# A nanobody against a YdaT domain-containing protein

The target is a bacterial toxin YdaT domain-containing protein from Enterobacteriaceae.

Target sequence: MFAHQSVSRKTDCDISHEDIRCAVRGWAASEGGQEAVAIMIVNAWKAHGSAGLKLPDDTARQKQKIFRWLDGDSPRYREYIRILTPAILDVLPVEFRNRVIAPDLKMLLVTTGMKETSEAIQAVAMDAPEHQKLKEISEGIISMFRLDPSLISPLMDMVTMTLGIV

Starting nanobody, numbered sequentially along the chain: DVQLQESGGGLVQAGGSLRLSCAASGSILSFRITGWWRQAPGKEREFVARINQYGDTHLADSVKGRFTISIDSAENTLALQMNRLKPEDTAVYYCFALNTKQYWGQGTQVTVSS

Every structure here is a model, and whether a mutation helps, harms or preserves binding is computed rather than measured.

## The CDR2 loop

The first trial makes Y54I in the starting design, which serves as the template until a variant improves on it. Predicted binding is weaker. The binder's Tyr54 hydrogen-bonds to the backbone of target Leu92 and Val94 and lies against Val94 and Arg97. Isoleucine has no hydroxyl to offer that backbone and retains only the Arg97 contact. The neighboring binder residue, Gln53, also loses its hydrogen bond to the backbone of target Asp90.

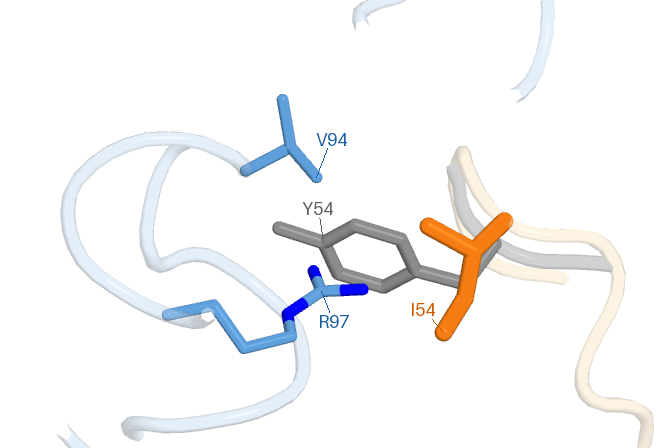
Y54I near target Val94 and Arg97, with the old binder laid onto the new pose; the old side chain is gray, the new one orange and the target's residues blue. The close-ups each come from a single predicted structure, whose polar contacts are dashed; only those that persist from model to model count as bonds in the text.

R50Q is predicted to weaken binding. In the template, Arg50 both hydrogen-bonds to target His48 and rests against it. Glutamine can form hydrogen bonds too, but it is shorter and uncharged, so reach may matter here. The variant cannot be placed reliably on the target, which leaves its contacts unknown.

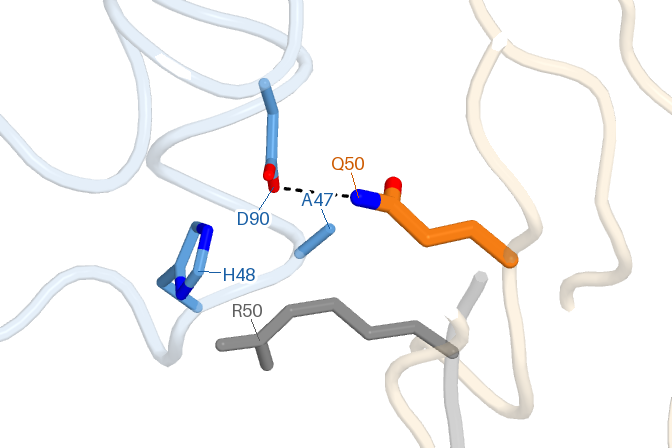
R50Q beside target Ala47, His48 and Asp90.

With N52K and Y54I together, predicted binding is much weaker. The template's Asn52 sits against target Asp90 and hydrogen-bonds to it. Lysine might seem a natural partner for an aspartate, yet no dependable model of the complex emerges. Since Y54I alone costs less, N52K probably adds to the damage, perhaps because lysine is too long for the space.

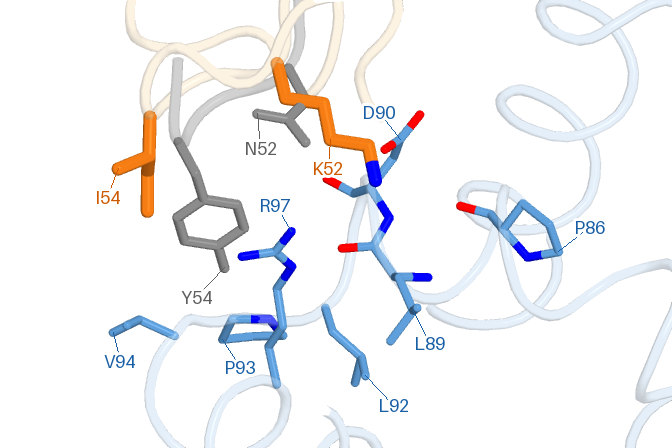
N52K and Y54I laid onto the template's pose, near target Asp90, Leu92, Val94 and Arg97.

## CDR3 and CDR1 against the target's helices

L98F is predicted to weaken binding sharply. The binder's Leu98, in CDR3, leans on Asn43 in a target helix. Phenylalanine is also hydrophobic, but its rigid ring may not fit where the branched leucine does. The variant's position is too uncertain to confirm a clash.

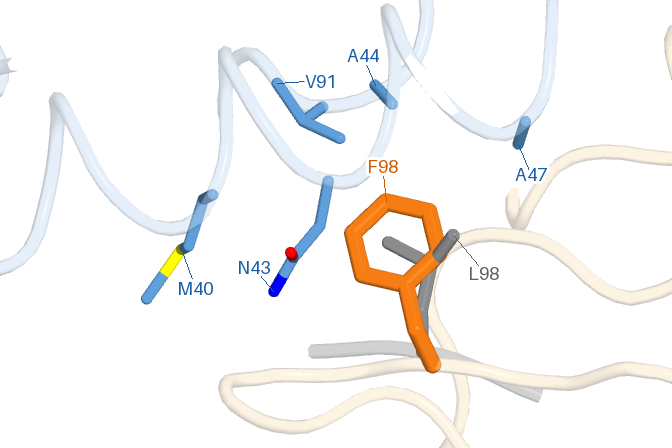
L98F with target Met40, Asn43, Ala44, Ala47 and Val91.

After I33F, predicted binding is far weaker. Ile33, in the binder's CDR1, nestles against target Ala44, Asp90 and Val91, bridging two helical stretches. A ring here could hold the proteins apart, although the model offers no trustworthy arrangement in which to check this.

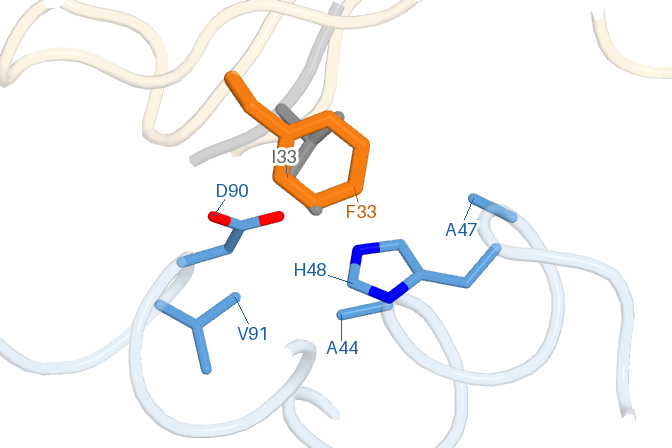
I33F among target Ala44, Ala47, Asp90 and Val91.

Next comes R32E, which is predicted to weaken binding greatly. The template's Arg32 forms a salt bridge with target Glu31, lies along Met40 and Val91, and hydrogen-bonds to the Val91 backbone. The variant has no well-defined placement. Reversing the charge near Glu31 plausibly turns an attraction into a repulsion.

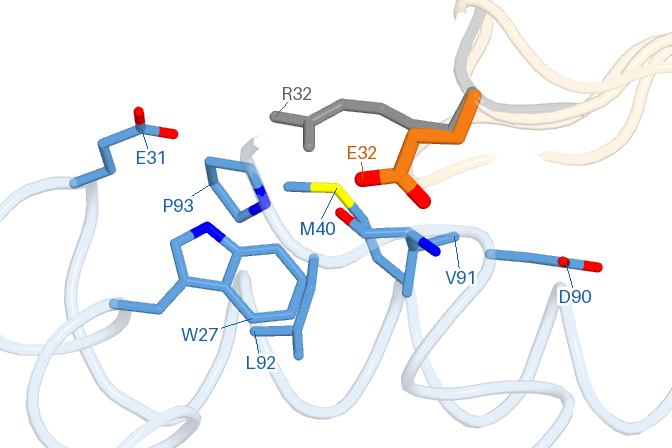
R32E laid onto the template's pose, near target Glu31, Met40, Asp90 and Val91.

## Aromatic positions in CDR2 and CDR3

Y54W gives weaker predicted binding. Tryptophan still covers target Val94 and Arg97, as the binder's tyrosine does, but the hydrogen bonds to the Leu92 and Val94 backbone disappear. So does the salt bridge from binder Arg32 to target Glu31. Isoleucine and tryptophan both forfeit those backbone bonds, which suggests that the tyrosine hydroxyl supplies something hydrophobic bulk cannot.

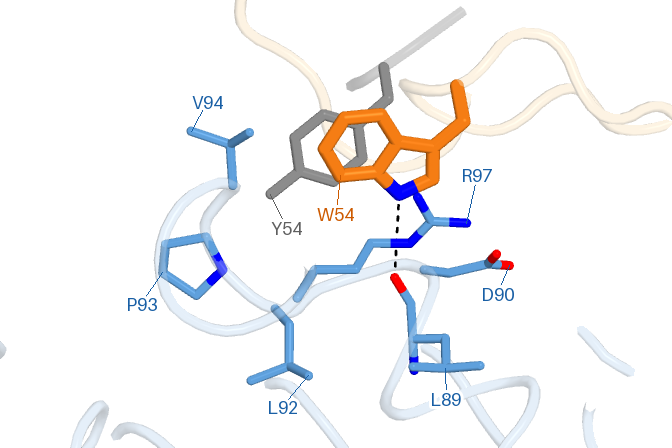
Y54W beside target Leu92, Val94 and Arg97.

F96L leaves predicted binding about the same. Leucine touches target Ala47 just as the binder's Phe96 does, and the framework residue Trp37 now reaches Ala47 too. Meanwhile, binder Arg32 loses its salt bridge to target Glu31, and binder Gln102 loses contact with target Asn43. These gains and losses may offset each other, and the template keeps Phe96.

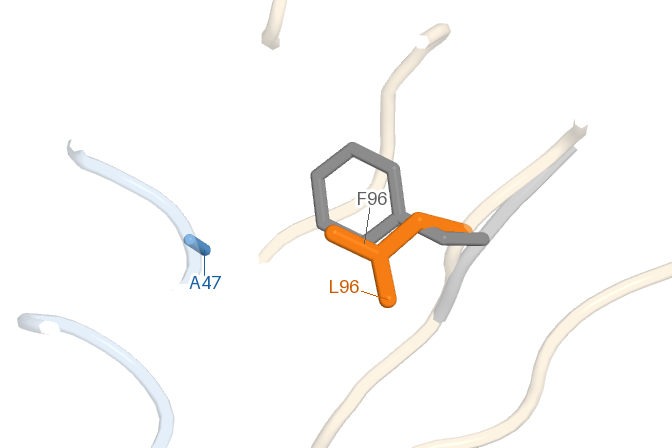
F96L next to target Ala47.

## Polar and nonpolar side chains across the loops

The pair N52R and K101N is predicted to weaken binding severely. In the template, Asn52 hydrogen-bonds to target Asp90, whereas Lys101 only grazes target Asn43. Those roles make a long arginine at 52 the likelier cause. However, neither mutation is tested alone, and the variant yields no reliable complex to inspect.

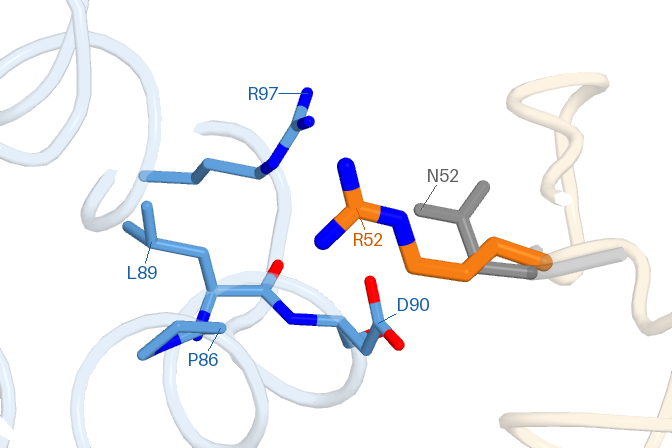
N52R laid onto the template's pose, near target Leu89, Asp90 and Arg97.

With R32S, predicted binding is essentially unchanged, and the template stays as it is. Serine keeps a contact with target Val91 but gives up the Glu31 salt bridge, the Met40 contact and the backbone hydrogen bond. A contact that looks important can thus be dispensable. Comparison with R32E suggests that introducing a negative charge at binder position 32 costs much more than removing the positive one.

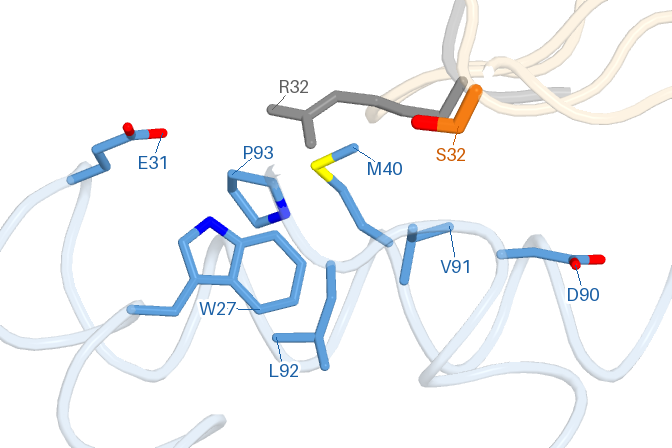
R32S with target Glu31, Met40 and Val91.

For L98R, predicted binding is much weaker. The mutation replaces the binder's compact contact with target Asn43 by a long, charged side chain, and the resulting placement is unreliable. Phenylalanine and arginine differ in chemistry but are both larger than leucine, so limited room could explain both results.

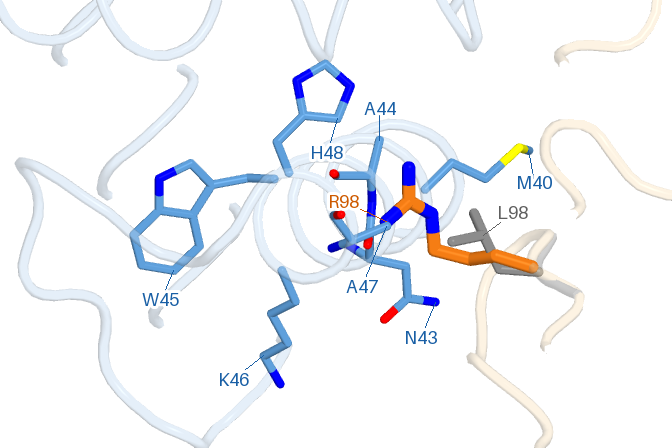
L98R laid onto the template's pose, near target Asn43, Ala44, Lys46 and Ala47.

Q102D makes little difference to predicted binding and is not carried forward. The binder's Gln102 touches target Asn43, while the shorter aspartate holds no consistent contact with the target. The glutamine's contact therefore seems to contribute little in this template.

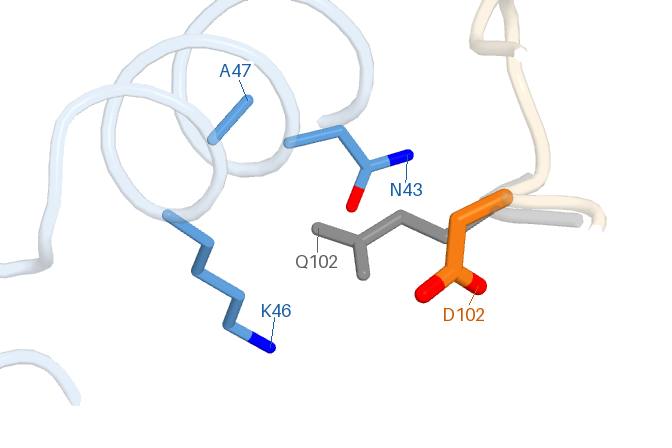
Q102D near target Asn43, Lys46 and Ala47.

I33Q is predicted to weaken binding by a wide margin. It puts a polar amide where the binder's isoleucine meets target Ala44, Asp90 and Val91, and the model no longer settles on a credible complex. Burying an amide is costly unless it finds hydrogen-bond partners. Taken with I33F, this suggests that the site needs both the shape and the nonpolar character of isoleucine.

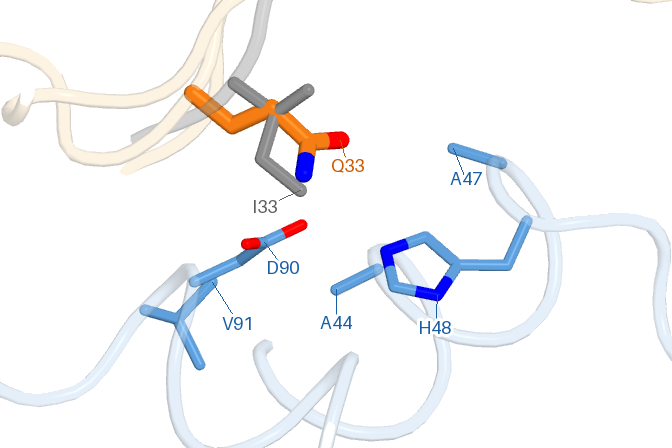
I33Q among target Ala44, Ala47, Asp90 and Val91.

## CDR2 opposite target Asp90 and Arg97

When N52T is combined with Y54D, predicted binding is far weaker. The pair removes the binder's amide that bonds to target Asp90, along with the tyrosine that reaches the backbone of Leu92 and Val94. An aspartate could in principle pair with target Arg97, but there is no dependable model to show this. The loss cannot be assigned to either mutation alone.

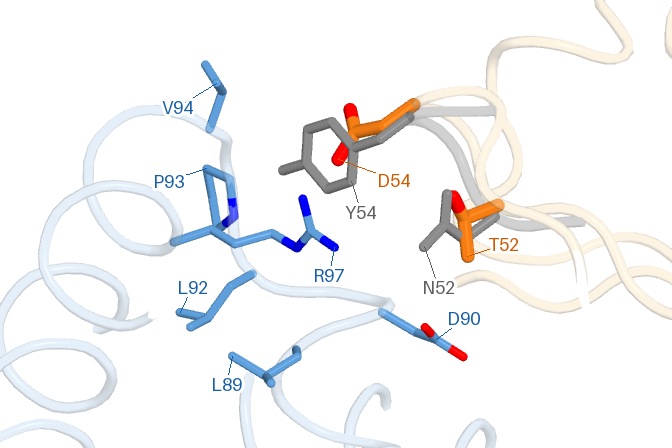
N52T and Y54D laid onto the template's pose, near target Asp90, Leu92, Val94 and Arg97.

D56E is predicted to strengthen binding, and this variant becomes the template. The binder's Asp56 forms a salt bridge with target Arg97, and glutamate preserves it. The extra methylene may allow better geometry, but it also brings the negative charge close to target Asp90, which would normally be unfavorable. The contacts alone do not explain the gain.

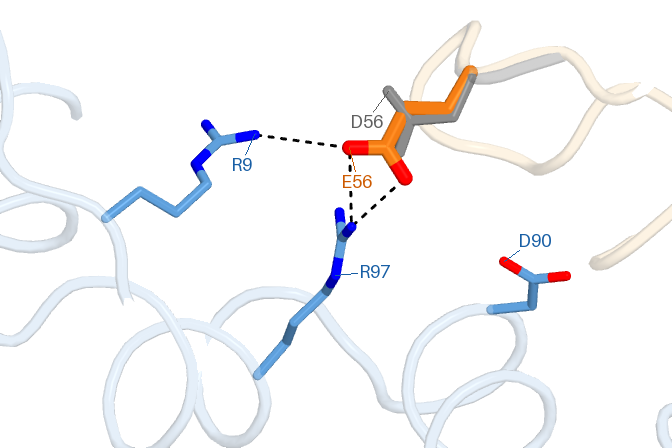
D56E with target Arg9, Asp90 and Arg97, the old binder laid onto the new pose.

## CDR1 and CDR3 around target Met40 to Ala47

Adding R32K and Q102M to the Glu56 template gives stronger predicted binding, and both are carried forward. In that template, Arg32 already lacks its salt bridge to target Glu31. Lysine keeps the contacts with target Met40 and Val91 but drops the hydrogen bond to the Val91 backbone.

At binder position 102, glutamine's contact and hydrogen bond with target Asn43 give way to a methionine resting on Ala47. Binder Trp37 gains a contact with target Gly49, while the backbone of binder Asn99 loses its hydrogen bond to Asn43. Better nonpolar packing may outweigh the lost hydrogen bonds, though neither mutation can be credited separately.

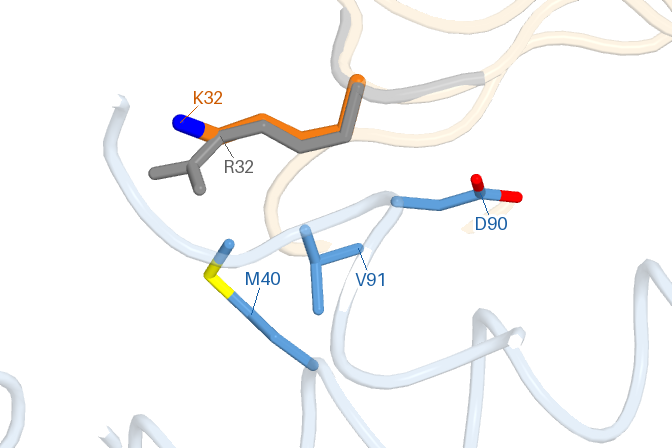
R32K near target Met40, Asp90 and Val91, with the old binder laid onto the new pose.

F96L, now made in the template carrying Lys32, Glu56 and Met102, is predicted to strengthen binding and is kept. Leucine maintains the contact with target Ala47, and the binder's Ile33 and Trp37 now touch that alanine as well. The smaller side chain may let its neighbors close in. The same mutation makes no clear difference in the starting design, so its value appears to depend on the residues around it.

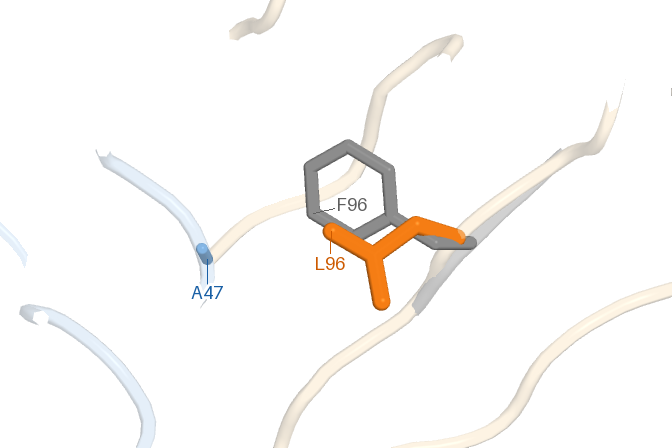
F96L beside target Ala47.

## What this target wants

The best design overall carries R32K, D56E, F96L and Q102M. Its predicted binding is much stronger than that of the starting nanobody, and its interface is modelled with confidence.

Final sequence: DVQLQESGGGLVQAGGSLRLSCAASGSILSFKITGWWRQAPGKEREFVARINQYGETHLADSVKGRFTISIDSAENTLALQMNRLKPEDTAVYYCLALNTKMYWGQGTQVTVSS

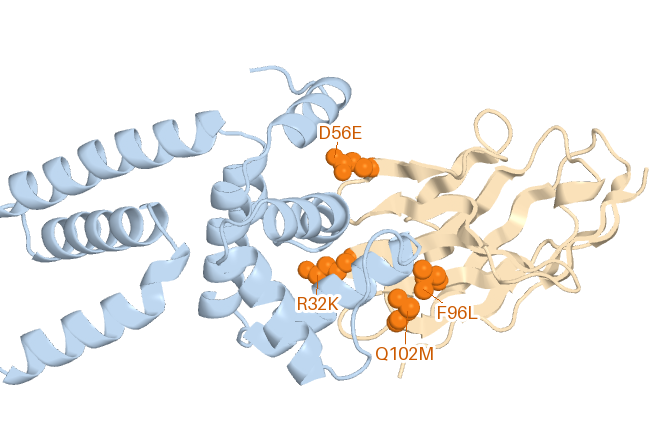
The whole final complex, with the target in pale blue, the binder in pale orange and the side chains that differ from the start as orange spheres.

Against the target's helix from Asn43 to Ala47, the predictions favor closely fitting nonpolar side chains. The binder's Ile33, Trp37, Leu96 and Met102 gather around Ala47, and Leu98 covers Asn43 and Ala44. Aromatic or polar replacements at 33, and larger residues at 98, are disfavored.

In CDR2, the predictions favor precisely placed polar groups: Arg50 for target His48, Asn52 and Gln53 for Asp90, and Tyr54 for the backbone of Leu92 and Val94. Glutamate is preferred to aspartate at 56, opposite target Arg97. Shortening Arg50 or giving up the Tyr54 hydroxyl is best avoided. Asn52 also looks worth keeping, although its replacements are only ever tested alongside other mutations.

Binder position 32, beside target Met40 and Val91, is more forgiving. The predictions accept arginine, serine or lysine there, but disfavor glutamate.